Our target was the sex-regulated protein janus-B from hard ticks (Ixodidae), or possibly one domain of it. The site combined a helix bearing several acidic side chains, nearby strands, and loops rich in tyrosine and glycine.

Here is the target sequence: MSECSSLESIPEVKLDNGRFKYVLIKVHDKSDPDRTKLLVRGSASATYHADIYEREMSKIESNAELETECLGGGRIIHNPDCGEIKVFGYSQGYGQADHSKAVEILKRNFPEYTSITWSNEGY

We began with this 66-residue minibinder, built on two helices: SEELRQGRKTLIEIIRKYAGNLEEILQSGEGEEQIIEDIQELIVEFAAQLRHFRRRLAERLEAAAQ

Predicted starting complex, target first:
């Protein structure tokens, strides 16, 4: 018997290592607008920001009670050996994510990292 | 209907954003190869936004019809 993914069960962060595109995704429960979650999703195999967002949207919205929105994107440099994450840039089509919100989420999920920073510069 | 009216407004916003982003790429001062790559990304991501918009509108029209 298969259970639908709940809002609570969706991980806040999925990243690769190295330099890659990322998107900031908002998920909300259609029946309760106060139930929301922000997701950071980065993938080194993605050619476009849309590849990342549409993959996540398809998985999450298989639960008919959930709806997603792409809040923009950018790039991430993730060096786990040095405990470092840098968030920067923008998506041509989806726009620039609020990188400070992404960093808040990343700091919560990587509390032992020494440097998690952001910049609105770059591409 | 209200759904169609709101849909038209949303579509106009998507198109206006695309046009502005295209203009920024063309005025960037980058080399021709980089401009082409940026335009290709913009087109792909705009197409994805249009597919998503169409799906959302269809869902809202279906829900309104009950």
């Amino acid at each position: 018997m298969s259970e639908c993914s709940s809002l609570e069960s969706i991980p806040e962060v999925k990243l690769d290592n190295g330099r890659f595109k990322y998107v900031l995704i908002k998920v909300h429960d259609k029946s309760d607008p106060d139930r929301t979650k922000l997701l950071v999703r980065g993938s080194a195999s993605a050619t476009y920001h849309a590849d990342i967002y549409e993959r996540e949207m398809s998985k999450i919205e298989s639960n008919a009670e959930l709806e997603t929105e792409c809040l923009g994107g950018g790039r991430i440099i993730h060096n786990p050996d040095c405990g470092e994450i840098k968030v920067f840039g923008y998506s041509q089509g989806y726009g620039q994510a609020d990188h400070s919100k992404a960093v808040e989420i990343l700091k919560r999920n990587f509390p032992e990292y020494t440097s998690i920073t952001w910049s609105n510069e770059g591409y | 209907s209200e759904e169609l009216r709101q849909g038209r407004k949303t579509l106009i916003e998507i198109i206006r954003k695309y046009a502005g982003n295209l203009e920024e790429i063309l005025q960037s001062g980058e080399g021709e190869e980089q401009i082409i790559e940026d335009i290709q990304e913009l087109i792909v991501e705009f197409a994805a936004q249009l597919r998503h918009f169409r799906r959302r509108l269809a869902e809202r029209l279906e829900a309104a019809a009950q």

Every structure and binding outcome that follows was computed, and none was measured in an experiment.

## Step 1: Q40E, H52T and R56I

We first examined Q40E, H52T and R56I together, and the result was a large predicted loss of binding against the starting design. Binder Q40 had grazed target Y48, and binder H52 had rested on target M57. Binder R56 had formed salt bridges with target E61 and E67, which isoleucine cannot do. The variant could not be placed reliably, and this step alone could not assign blame.

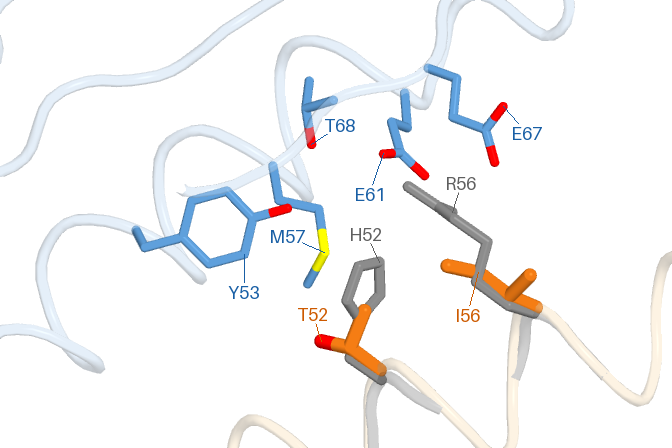
R56I and H52T laid onto the earlier pose near target M57, E61 and E67, with old side chains gray, new ones orange and target residues blue. These views use one predicted model apiece and draw its polar contacts as dashes; the text follows the consensus of the predictions, so the two can differ.

## Step 2: E41H

When introduced into the binder, E41H severely impaired predicted binding. The glutamate, on the second helix, had paired with target K21 and hydrogen-bonded to target H49 and Y123. No dependable pose emerged, but histidine lacks the negative charge and probably could not sustain that network.

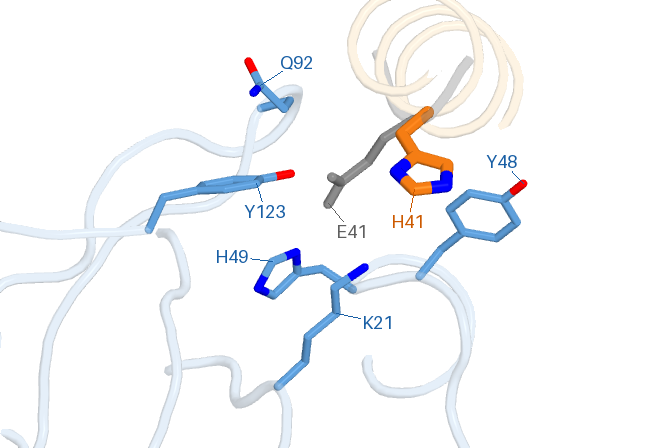
E41H laid onto the earlier pose, near target K21, H49 and Y123.

## Step 3: E45N, A48F and R60H

The call for E45N, A48F and R60H was that predicted binding fell sharply. Binder E45 had hydrogen-bonded to target H49 and S91 and to the backbone of target H49 and G93, while binder A48 and R60 made only glancing contact. Losing the carboxylate or adding a bulky ring could each have hurt, and there was no trustworthy complex to consult.

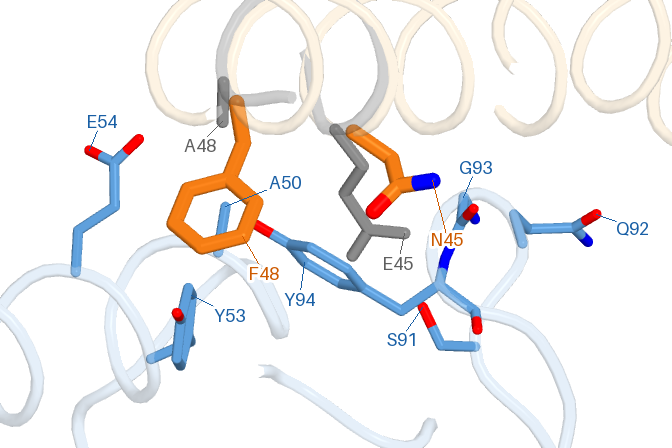
E45N and A48F laid onto the earlier pose, near target A50, E54, S91 and Y94.

## Step 4: L42P, E45R and R60K

For L42P, E45R and R60K, the result was a heavy predicted loss, with no settled pose. Binder L42 had leaned on target Q92, and binder R60 had only brushed target E67. Proline tends to break helices, and arginine reversed the charge at binder position 45, so either might have been enough.

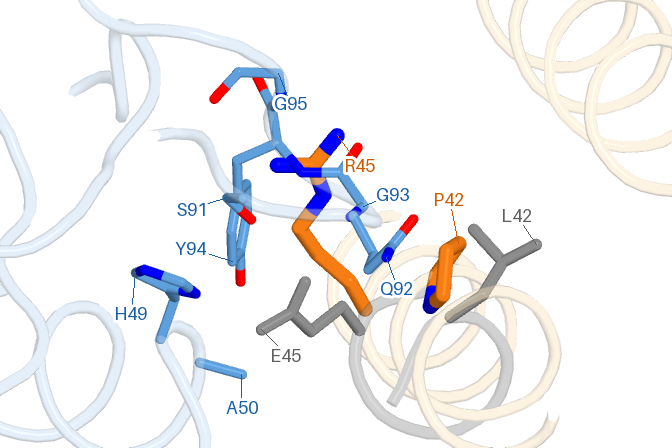
E45R and L42P laid onto the earlier pose, near target H49, S91 and Q92.

## Step 5: H52T

Introduced alone, H52T greatly improved predicted binding, and we carried it forward. Threonine lay against target M57 as histidine had, while binder E41 lost its salt bridge to target K21. Those contacts did not explain the gain, though a smaller side chain may have fitted better beside the methionine. The loss in step 1 now pointed toward Q40E or R56I.

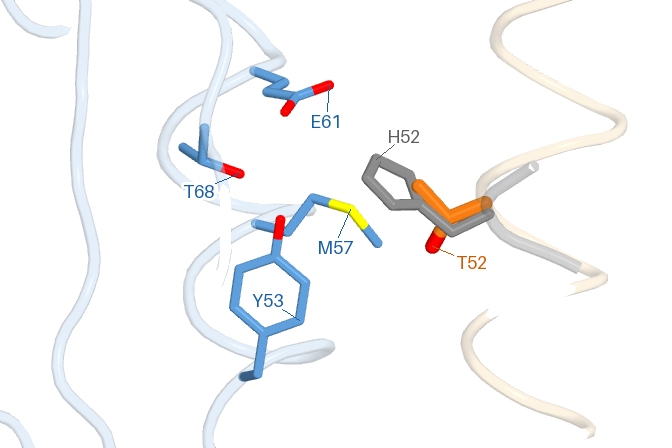
H52T with target Y53, M57, E61 and T68.

## Step 6: T52I

The call for T52I put predicted binding far below the best design so far. Isoleucine kept the contact with target M57 and reached target Y53 too. Elsewhere, binder E45 gained packing against target H49, but binder A48 came away from target E54. Since histidine and isoleucine both trailed threonine, this spot seemed to prefer something small, perhaps with a hydroxyl.

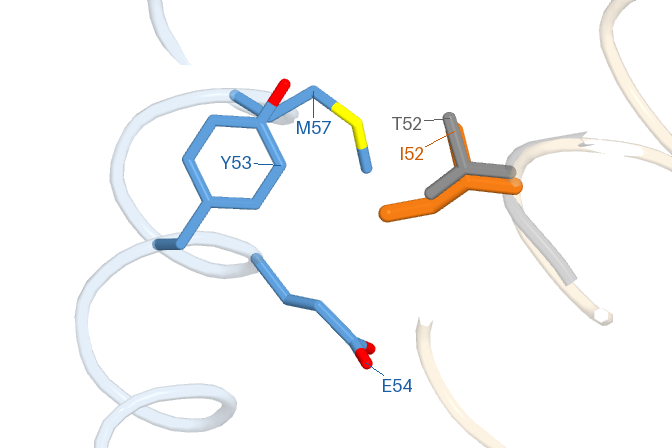
T52I with target Y53, E54 and M57.

## Step 7: E24R

Placed in the binder's first helix, E24R improved predicted binding and joined H52T in the best design so far. The glutamate had made no lasting contact, whereas arginine, a long hydrogen-bond donor, reached both the side chain and backbone of target Q92. Binder K17 also settled against target Y94, and binder E41 regained its salt bridge to target K21 while losing its hydrogen bond to target H49.

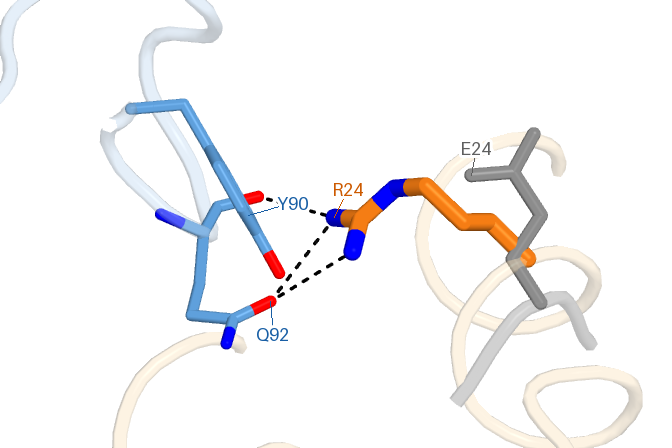
E24R with target Y90 and Q92.

## Step 8: E45R, R55V and R56E

We next examined E45R, R55V and R56E, and found a large predicted loss with no reliable pose. Binder R55 had paired with target E61, and binder R56 with target E61 and E67. The variant removed one positive charge, reversed the other, and replaced the hydrogen-bonding carboxylate at binder position 45. Any of these could have contributed.

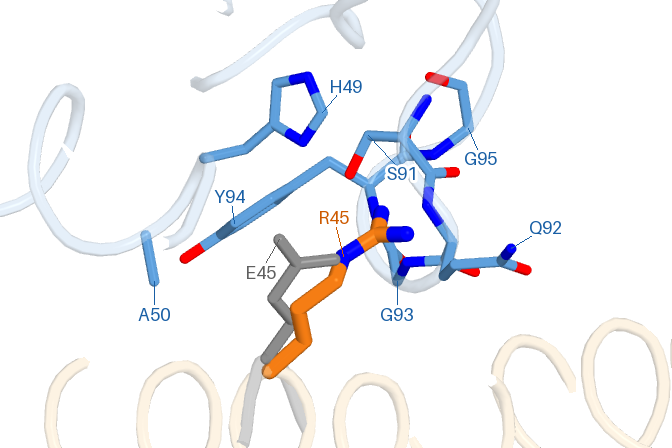
E45R laid onto the earlier pose, near target H49, S91 and G93.

## Step 9: R24N

Introducing R24N impaired predicted binding. Both of the arginine's hydrogen bonds to target Q92 disappeared, and asparagine, probably too short, found no steady partner. Binder E41 recovered its bond to target H49, which evidently did not compensate.

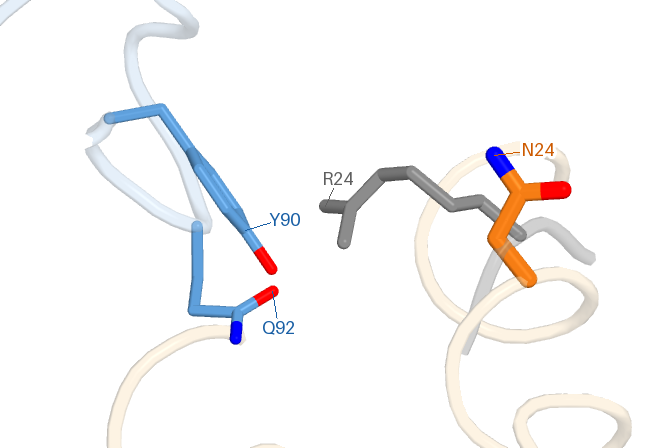
R24N with target Y90 and Q92.

## Step 10: R24H

For R24H, the call was that predicted binding went down. Histidine also failed to hold target Q92, and again binder E41 regained target H49. Asparagine and histidine can both donate hydrogen bonds, so arginine's advantage likely lay in its reach or charge.

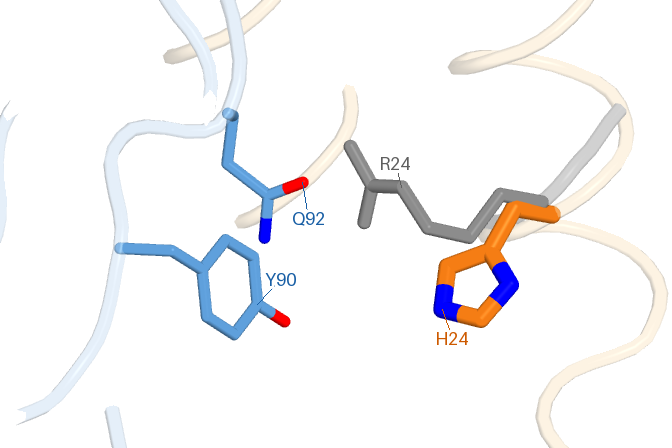
R24H with target Y90 and Q92.

## Step 11: L42Q

With L42Q, the result was a large predicted loss relative to the best design so far. Leucine's packing against target Q92 gave way to a hydrogen bond with the backbone of target G93. Burying a polar group means stripping off its water, and the new bond may not have repaid that cost and the lost packing.

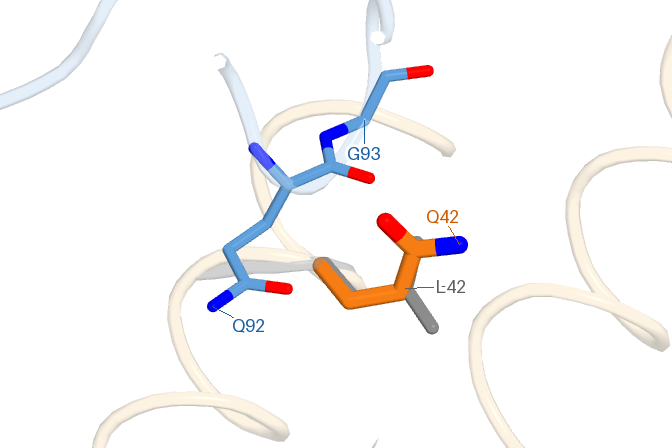
L42Q with target Q92 and G93.

## Step 12: R5E

When introduced, R5E had essentially no effect on predicted binding, and it was not kept. Early in the binder's first helix, neither side chain made lasting contact with the target, which presumably made the charge reversal tolerable.

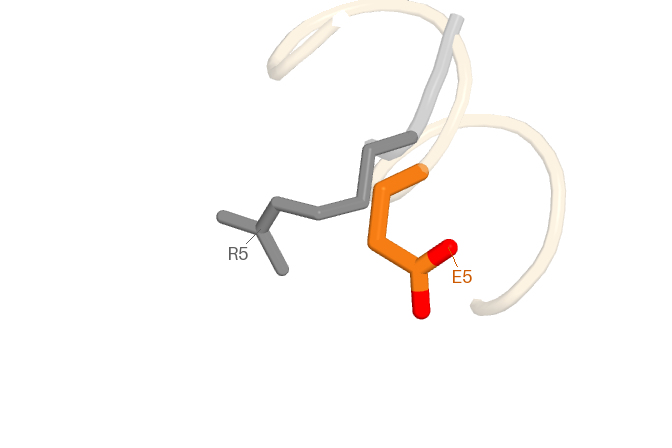
R5E, with no target residue close enough to be drawn.

## Step 13: E41L

The call for E41L was a steep drop in predicted binding. Leucine still rested against target Y48 and Q92, but the salt bridge to target K21 and hydrogen bond to target Y123 were gone. Together with E41H, this suggested that the position needed its carboxylate as well as its packing.

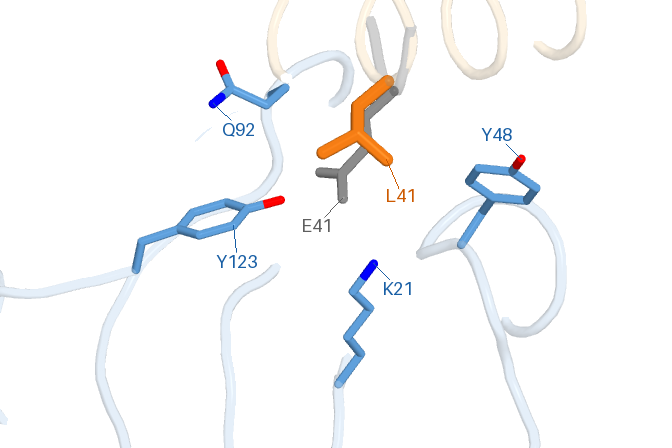
E41L with target K21, Y48, Q92 and Y123.

## Step 14: I43L, E45D and R56G

Examining I43L, E45D and R56G gave a large predicted loss and no convincing pose. Binder I43 had no regular partner on the target. Aspartate shortened the acid at binder position 45, while glycine, a poor helix former, removed the arginine facing target E61 and E67. Their effects could not be separated.

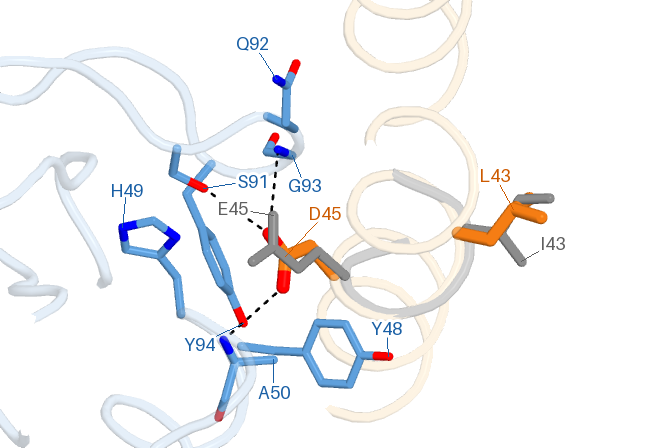
E45D and I43L with target Y48, H49, S91 and G93.

## Step 15: I25L, L42F and T52I

Together, I25L, L42F and T52I strongly impaired predicted binding. Each added packing on the target: leucine against Q92, phenylalanine against G93, and isoleucine against Y53. However, binder Q49 let go of target G93 and Y94, and binder N21 shifted its hydrogen bond from the backbone of target Q92 to that of G93. T52I had already done badly alone, so the other two remained hard to judge.

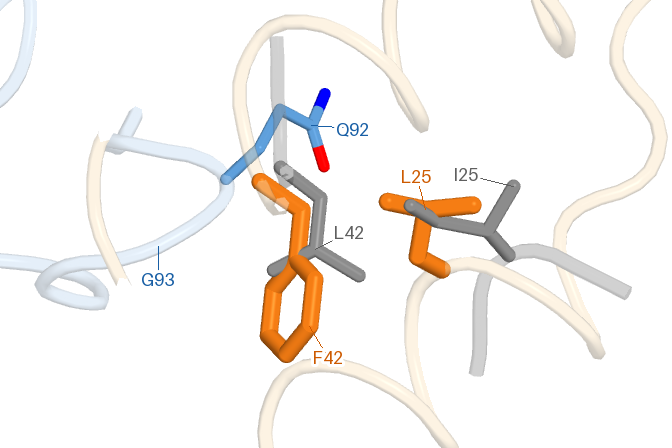
L42F and I25L with target Q92 and G93.

## Step 16: E45K

For E45K, predicted binding was far down, and the binder found no definite pose. Glutamate had accepted hydrogen bonds around target H49, S91 and G93, whereas lysine's charged amine can only donate them. This single replacement supported the idea that the pocket disfavored positive charge.

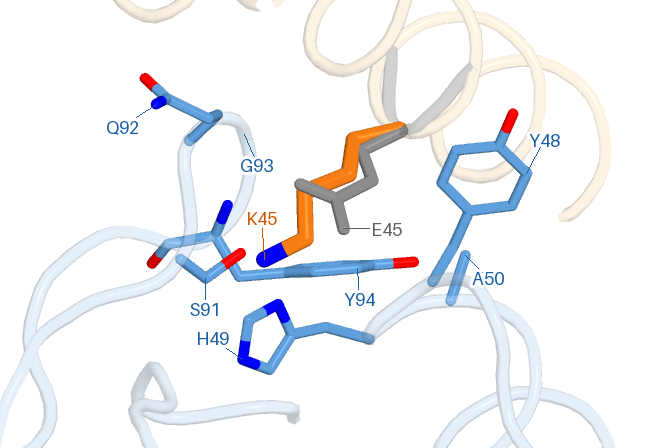
E45K laid onto the earlier pose, near target H49, S91 and G93.

## Step 17: E3V, Y18N and E30K

We examined E3V, Y18N and E30K, and the result was a predicted gain, so all three were carried forward. None of the old residues had steadily touched the target, nor did binder V3. Binder N18 now skimmed target G93, and K30, in the binder's loop, skimmed target Y90. New hydrogen bonds to the target backbone ran from binder N21 to G93 and from binder E45 to Q92. The benefit may have been indirect, and no single replacement could claim it.

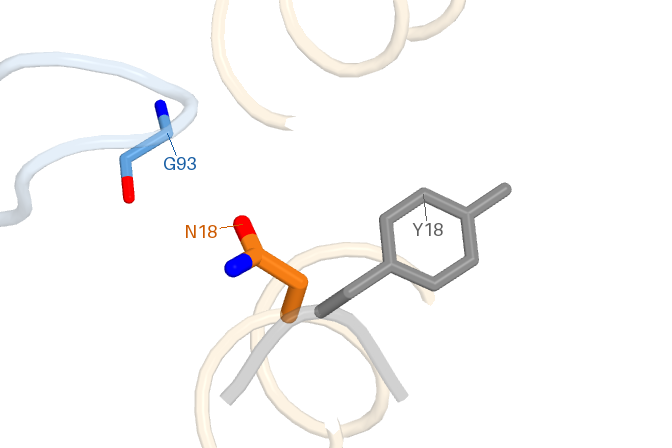
Y18N with target G93.

## Step 18: R24N, D38N and E45D

Introduced together, R24N, D38N and E45D left predicted binding about the same, and they were not kept. Binder position 24 lost target Y90 and Q92, while binder N38 held target Q92 as aspartate had. Binder D45 kept bonds to target S91 and G93, lost those to target H49 and Q92, and gained one to the backbone of target A50. New contacts from binder Q40 to target Y48 and binder A48 to target E54 may have helped offset the losses.

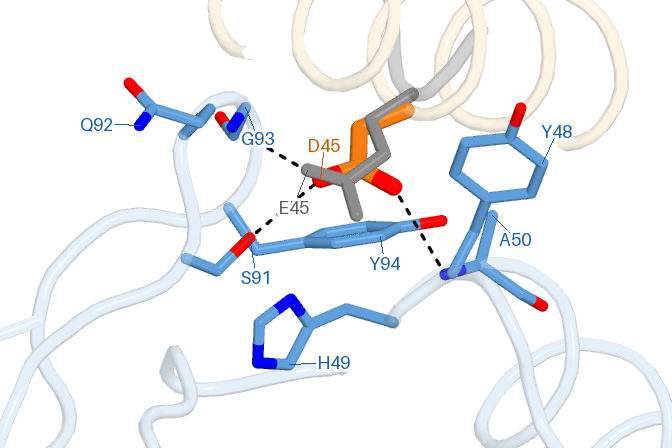
E45D with target H49, A50, S91 and G93.

## What the predictions favored

The best design overall came from step 17. It carried E3V, Y18N, E24R, E30K and H52T, and was predicted to bind far better than the start, with a confidently modelled interface.

Here is its sequence: SEVLRQGRKTLIEIIRKNAGNLERILQSGKGEEQIIEDIQELIVEFAAQLRTFRRRLAERLEAAAQ

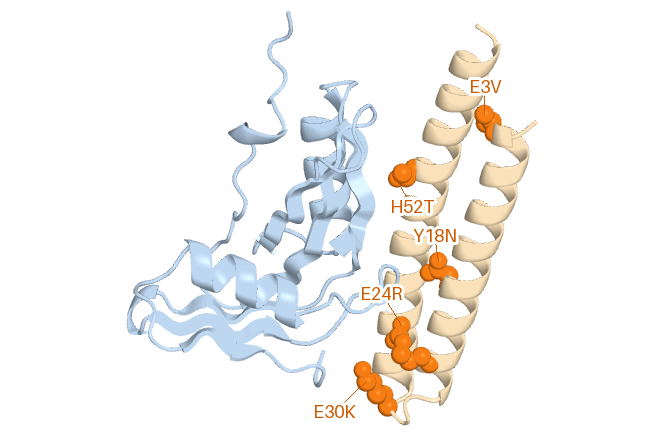
The whole final complex, with the target pale blue, the binder pale orange and side chains that differ from the start as orange spheres.

So what did this target want? The predictions favored two acids on the binder's second helix: E41 facing target K21 and Y123, and E45 among target H49, S91 and G93. Aspartate was tolerated at binder position 45 in one combination. They also favored leucine at binder position 42 and a long arginine at 24, both against target Q92, and a small threonine at binder position 52 beside target M57. Binder arginines 55, 56 and 60 complemented target E61 and E67, although none was tested alone.

On the binder, the predictions argued against positive charge at 45, removing the acid at 41, glutamine and probably proline at 42, and larger side chains at 52. Above all, they favored chemistry matched to each spot over simply adding contact.